Target, a clostripain-related cysteine peptidase from Bacteroides: MMKSRLFLLLWMCCSVLLTACENEDPIPEPPVAGSRTVLAYLAADHRGTLNNLSSLALLDLEEMRLGMAKVNNSSNMRLLVYIDTDSSPRLIELKNEGGKLQETTVKTYENRNSVGVAETLEVFNDVFKNSEYRAESYGLIYWSHGDGWIPNPLPSTRWVGQDTGSGTHYMNIEDLVTILSADAVPHFDFVLFDACFMQSIEVAYALRNFTDYYIGSPTEIPGPGARYDVLVPALFSDGEVALKVAAAYYEPYKKIYNGGSGISNTNWTGGVSVCALQSSVLESLASITKQVLSENVDTN

Starting design, a 69-residue minibinder: PPVAFYHNHPKFLSHLKDVEFDDDFEYSFDLIVFKDSDSFLFPMTFGDYYLFVKFDKNGKIQVKPKKID

Computed backbone of the complex, before any changes:
Amino acid sequence: MMKSRLFLLLWMCCSVLLTACENEDPIPEPPVAGSRTVLAYLAADHRGTLNNLSSLALLDLEEMRLGMAKVNNSSNMRLLVYIDTDSSPRLIELKNEGGKLQETTVKTYENRNSVGVAETLEVFNDVFKNSEYRAESYGLIYWSHGDGWIPNPLPSTRWVGQDTGSGTHYMNIEDLVTILSADAVPHFDFVLFDACFMQSIEVAYALRNFTDYYIGSPTEIPGPGARYDVLVPALFSDGEVALKVAAAYYEPYKKIYNGGSGISNTNWTGGVSVCALQSSVLESLASITKQVLSENVDTN
Amino acid sequence: PPVAFYHNHPKFLSHLKDVEFDDDFEYSFDLIVFKDSDSFLFPMTFGDYYLFVKFDKNGKIQVKPKKID
């Protein structure tokens, strides 16, 4: 009696397991050749305090829509946008299907501090654990322009995107390494920091194993950041993508440059600086920098 | 190429005038390259310093620090 019931239970368990294995999609299928998934992470909420910050993030989202509509999607190319404004944060998928932009709200989140480790990991997991978004190539954009402006220079080298004076949460270098080290987070072909003063050796060196290219600015940048209607096609380009992304960041600001007199968020004519750096050079670069600074500091 | 640097920020140009390298270089507002070479010049930051970095065609790296005003 007990052996028959146990055998029947084992048989049903084996049948369920075999049926589940046989009925599940073949996982993992190879990604579509030439496919790319880019996550743009827009942390613009500072507890509902500045409508200008929400307006800048919403402008960038509209530019991303315009830019993604120009991407020829023969190869399964997706732009995932996490945007946290003065309303509920949301994750949006943008893709071009048949020459037409398709937009899907993937998830809405409760209000949160989007520079927190747990909050950031939740979003990264919602993207990178989703088999629908698997790709041959991955890109990351980190956008932070509100109270998270990073001082010039970085304060004590621990902070990257920070709400100055709020006292809530800061995304420091260690936090960012923790997020990018998570099992579901892929290796990136490029990471763009659309934020002030992010072309620092401290951050680039810390991230060297998580991305092939590091893109940022050694100076302040405009509040609007990149012109995403121009930048998004570059994100999905072939060849030296990170170099093309840096060029696409710069080109709109080159067109309106007037010698450095205009520095308003609505009319930035004072210029920008954008650098793309291959991570493979960072070991040698960090070593030489340490040597040179030790020599210069010690003499006086 | 391992790097690209695009700039027209006037503060960076003022700091560049005080930096010397072994080779002559030409620059524009778009890209700074050393004359007659595949070398690139780009800045990074470290603490209170701009680091003006030159890569040459052989992969040699030079770093010239300039304290940020």

The binder's first strand pairs with the target's backbone from V272 to Q278, beside a helix bearing L243, Y250 and K254. Its third strand hydrogen-bonds to Q199 and I201 near P218, and its later strands cover a largely hydrophobic helix face from V281 to L293. Residues numbered up to 69 are the binder's here, and higher numbers are the target's.

All structures and outcomes are computed predictions, plausible but not experimentally verified. Each mutant is made from and compared with the reference, the best design so far.

## Mutant 1

Q: Does binding get worse or better with F to I at position 5?

A: Most likely neither, as modelled. On the first strand, F5 rests against S273 and C275, whereas I5 only grazes V274. P1 also leaves L243, and the hydrogen bonds from P2 to Q278 and H7 to Y250 disappear. The contacts do not explain why these losses cost so little. F5 stays.

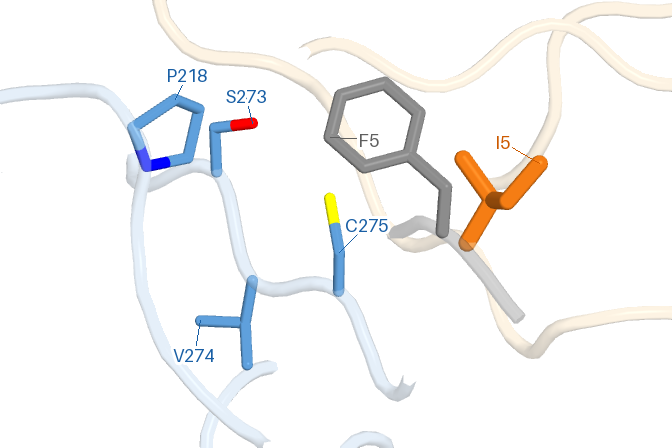
F to I at position 5, with the old side chain gray, the new one orange, and target residues P218, S273, V274 and C275 blue. Only one of the repeated predictions is pictured each time, with dashes for its possible hydrogen bonds; some don't hold up in repeat predictions, and the text doesn't count them.

## Mutant 2

Q: Would A to M at position 4 make the design bind better or worse than the reference?

A: Neither; predicted binding is about the same. Both residues touch L243 and pair with the backbone of A276. Alanine appears to supply what this strand position needs, and it is retained.

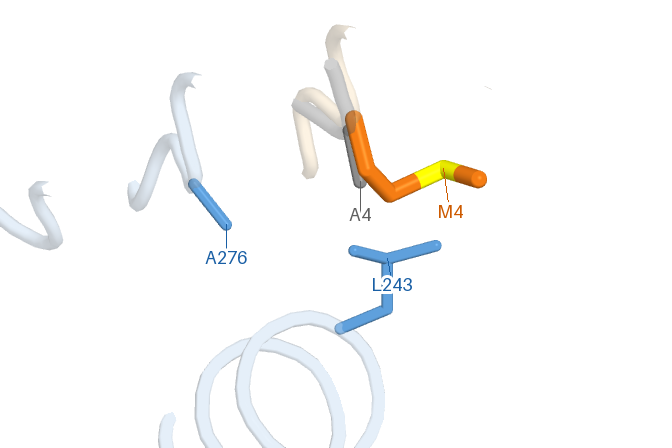
A to M at position 4, beside target residues L243 and A276.

## Mutant 3

Q: Does P to H at position 10 leave the binder holding the target better or worse?

A: Neither; computed binding looks about equal. P10, in the binder's helix, only brushes Y257, G260 and G270, and histidine is similarly peripheral. Nearby F12 gains contact with T219 without evident benefit. The reference is unchanged.

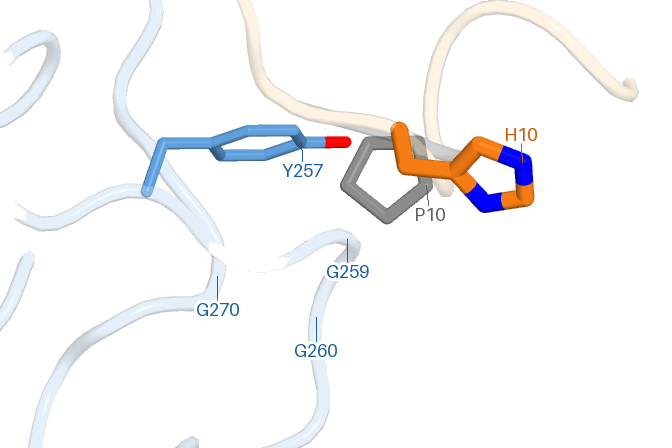
P to H at position 10, near target residues Y257, G259, G260 and G270.

## Mutant 4

Q: Does the binder gain or lose affinity with H to T at position 7?

A: It gains a great deal of predicted affinity. H7, on the first strand, lies against S273 while its backbone hydrogen-bonds to Y250. T7 gives up that bond but keeps the S273 contact and forms hydrogen bonds to S273 and the V272 backbone. Threonine suits strands, and its short side chain probably places a hydroxyl just where these polar groups can use it.

Elsewhere, P1 bonds to Y213, N8 meets G271 and H9 settles against E220, while F5 leaves S273. This mutant becomes the reference.

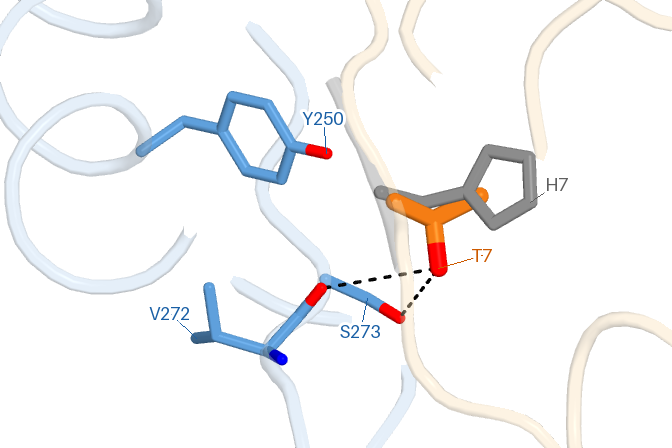
H to T at position 7, with target residues Y250, V272 and S273.

## Mutant 5

Q: Is binding worse or better with N to Y at position 8?

A: Worse, according to the prediction. In the loop after the first strand, N8 touches Y250, Y257 and G271, and both its side chain and its backbone bond to the V272 backbone. Tyrosine keeps the backbone pairing and the aromatic neighbours and reaches K254, but loses G271 and the side-chain bond.

T7 also loses its bond to V272, and packing lapses between H9 and E220 and between F29 and Y257. The ring seems to disturb a polar network that the small amide fits. N8 stays.

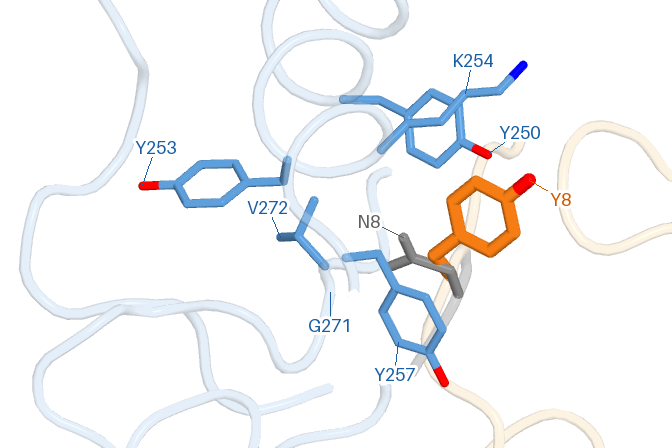
N to Y at position 8, among target residues including Y250, K254, Y257 and V272.

## Mutant 6

Q: Would a mutant with F to L at position 12, L to E at position 31 and P to A at position 43 bind better or worse?

A: Better than the reference, as computed. The loop residue L31 has no lasting contact, whereas E31 lies against Y250 and K254, hydrogen-bonding to the first and forming a salt bridge with the second. In the helix, L12 keeps the T219 contact of F12 but loses P218. On the third strand, A43 keeps proline's contact with P218 but loses C275.

Other packing shifts too: Y6 gains V274, for example, while P10 and F29 leave Y257. The charge pairing is a plausible source of the gain, but no mutation is tested alone. All three are carried forward.

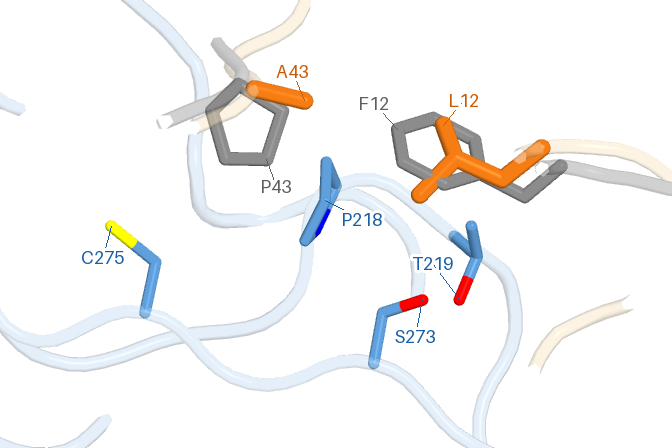
F to L at position 12 and P to A at position 43, with target residues P218, T219, S273 and C275.

## Mutant 7

Q: Does F to D at position 29 leave binding better or worse than in the reference?

A: Neither; the two look about equal in the model. In this reference, the loop residue F29 has no persistent contact with the target, and D29 makes none either. That may be why so large a chemical change passes unnoticed. F29 is kept.

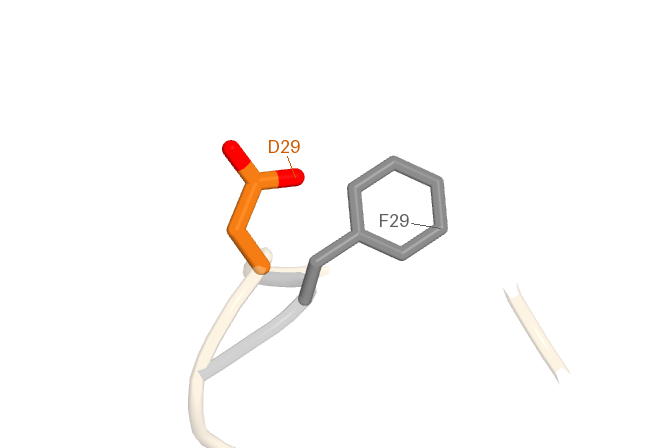
F to D at position 29, with no target residue near enough to draw.

## Mutant 8

Q: Is affinity gained or lost with V to L at position 3, A to M at position 4 and A to K at position 43?

A: Much of the predicted affinity is lost. L3 packs against L277, which V3 only skims, and M4 keeps alanine's contacts. K43 replaces packing against P218 with a hydrogen bond to its backbone. F5 and P10 gain contacts, but Y6 loses V274, L12 loses T219 and Y49 loses V297.

Since M4 alone is neutral in the starting design, suspicion falls on the other two. A long, charged lysine may fit poorly beside P218, though its effect is not isolated. None is kept.

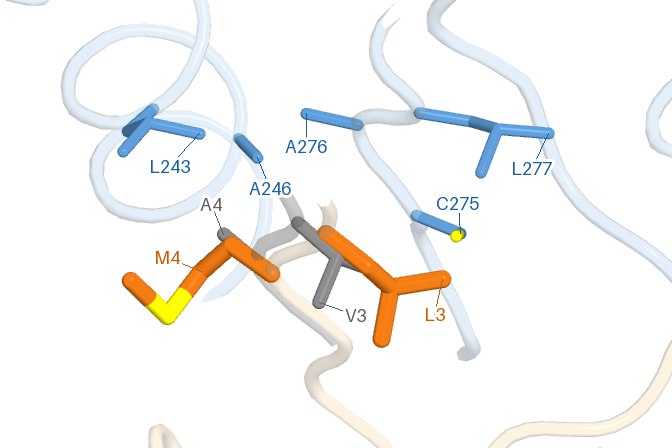
V to L at position 3 and A to M at position 4, near target residues including L243, A276 and L277.

## Mutant 9

Q: Does binding get worse or better with F to K at position 55?

A: Better, the model suggests. F55, on the fourth strand, touches V281, while K55 has no stable target contact. However, F40 now packs against V281, and K35 touches L243 and forms a salt bridge with E240. The benefit therefore seems indirect, arising from how other binder residues settle. This mutant is the new reference.

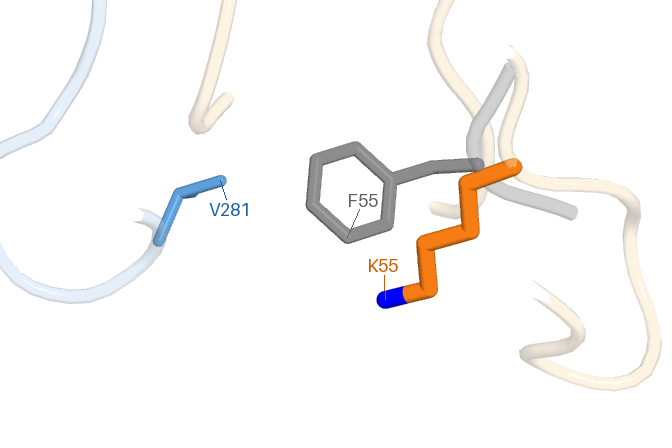
F to K at position 55, with target residue V281.

## Mutant 10

Q: Would P to A at position 2, H to N at position 9 and T to D at position 45 together give better or worse binding?

A: Worse than the reference, by prediction. A2 preserves the backbone bond to Q278. In its loop, H9 touches T219 and hydrogen-bonds to E220, whereas N9 turns to G270. On the third strand, D45 retains the backbone bonds to Q199 and I201 and the P218 contact, and adds F197.

Losing E220 could be costly, as could placing a carboxylate against nonpolar rings, but these causes cannot be separated. The reference stands.

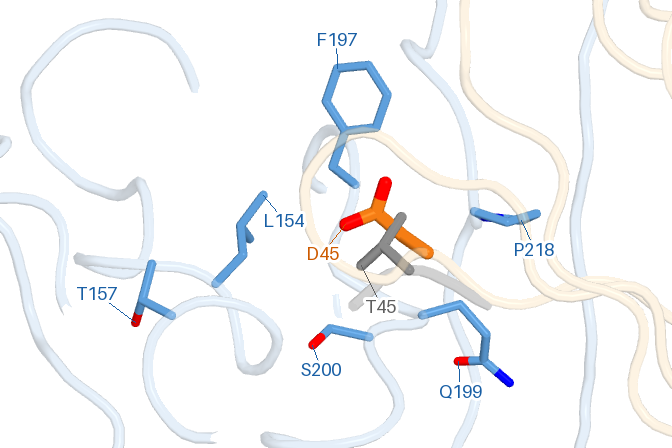
T to D at position 45, among target residues including F197, Q199, S200 and P218.

## Mutant 11

Q: Does A to S at position 43 leave binding better or worse?

A: Neither; expected binding is about equal. Serine sits against P218 as alanine does, and its hydroxyl finds no hydrogen-bond partner on the target. Either small side chain seems to fit. A43 remains.

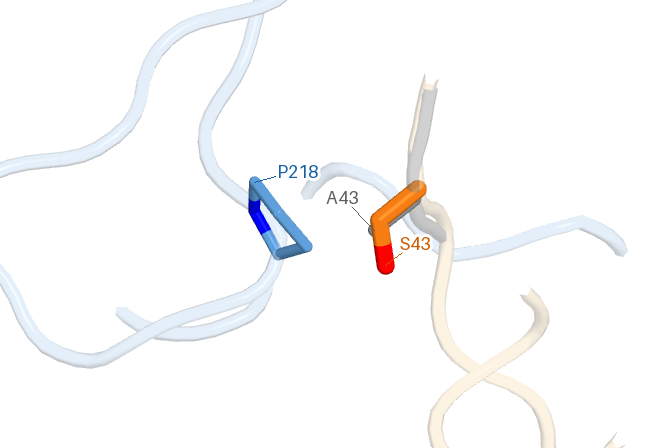
A to S at position 43, beside target residue P218.

## Mutant 12

Q: Does the binder gain or lose affinity with V to W at position 3, L to S at position 12 and F to V at position 42?

A: It loses heavily in computed affinity. From the third strand, F42 spans C275, L277 and L285, while V42 holds none of them. W3 reaches L277, V281 and L285, and S12 keeps T219 and adds a bond to E220.

Meanwhile, T7 loses its V272 bond, Y6 loses its V274 packing, and H9 shifts its packing from E220 to G271 and V272. Removing the F42 ring is a likely cause, although the other mutations may contribute. All are discarded.

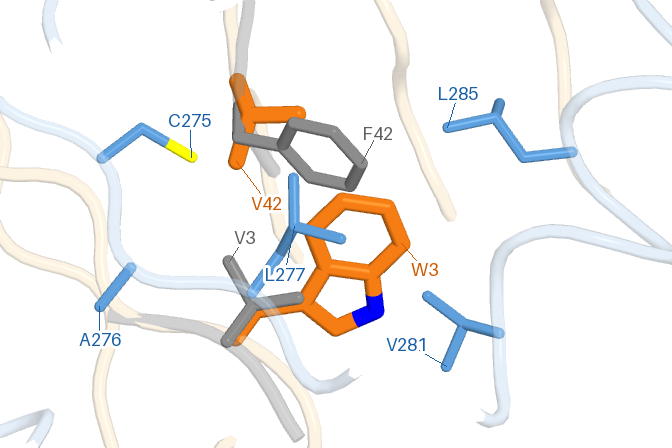
V to W at position 3 and F to V at position 42, with target residues including C275, L277, V281 and L285.

## Mutant 13

Q: Is binding worse or better with L to I at position 51?

A: Most likely neither, going by the prediction. Both isomers touch I201 and T289 from the fourth strand, so branching seems unimportant here. G47 gains a backbone bond to E202 and Y49 meets L293, without a clear advantage. L51 stays.

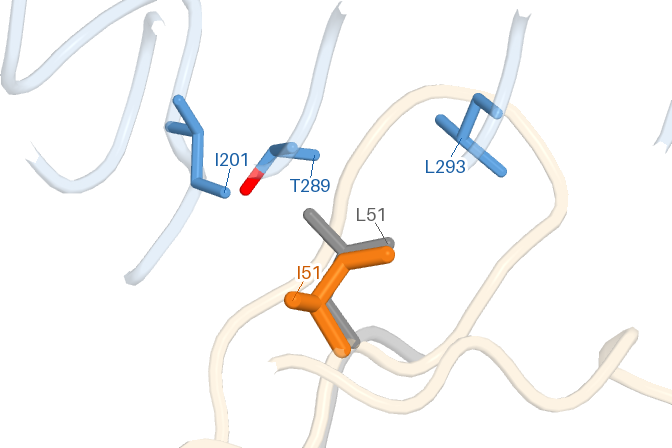
L to I at position 51, with target residues I201, T289 and L293.

## Mutant 14

Q: Would a mutant with P to F at position 2, H to M at position 9 and F to D at position 46 bind better or worse?

A: Far worse than the reference, as modelled. F46, on the third strand, lies against I201, E202 and L293, whereas D46 merely grazes T157. M9 keeps T219 and reaches G271 and V272 but loses the E220 hydrogen bond. F2 keeps the Q278 backbone bond and adds V281. Y6, L12 and K35 also lose packing.

Swapping a ring for an acid near E202 probably hurts, but the blame may be shared, particularly with M9. The reference is retained.

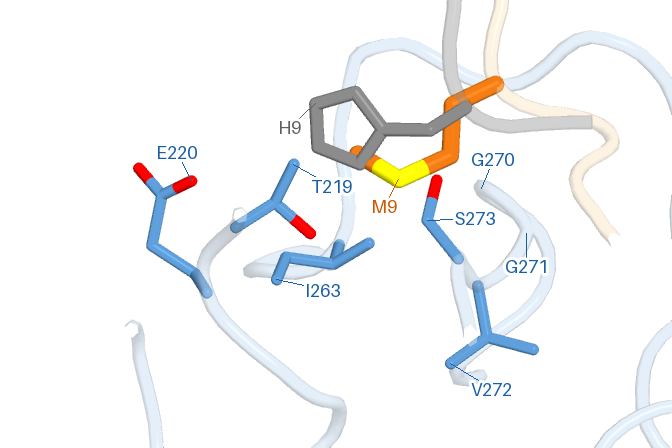
H to M at position 9, among target residues including T219, E220, G271 and V272.

## What the target wants

The best design combines H to T at position 7, F to L at position 12, L to E at position 31, P to A at position 43 and F to K at position 55. It is predicted to bind far better than the start.

Final sequence: PPVAFYTNHPKLLSHLKDVEFDDDFEYSFDEIVFKDSDSFLFAMTFGDYYLFVKKDKNGKIQVKPKKID

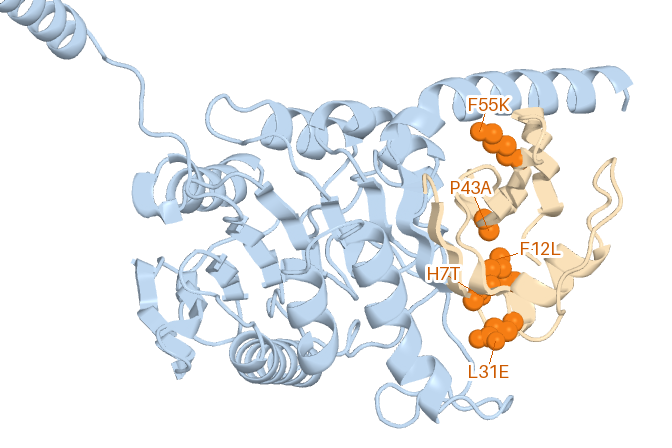
The final complex, with the target pale blue, the binder pale orange and the side chains that differ from the start as orange spheres.

The predictions favor backbone pairing through binder positions 2, 4, 6, 8 and 45, supported by compact polar side chains near V272 and S273. Threonine at 7 and asparagine at 8 have the clearest evidence. Histidine at 9 facing E220, glutamate at 31 facing Y250 and K254, and phenylalanines at 42 and 46 on hydrophobic patches also appear favored, though that evidence comes from combined mutations. Alanine or serine suits 43, leucine or isoleucine suits 51, and lysine is preferred to phenylalanine at 55, apparently indirectly.

The predictions argue against tyrosine at 8 and, less certainly, against lysine at 43, aspartate at 45 or 46, shrinking F42 or replacing H9. The single mutations tried at 4, 5, 10 and 29 make little difference.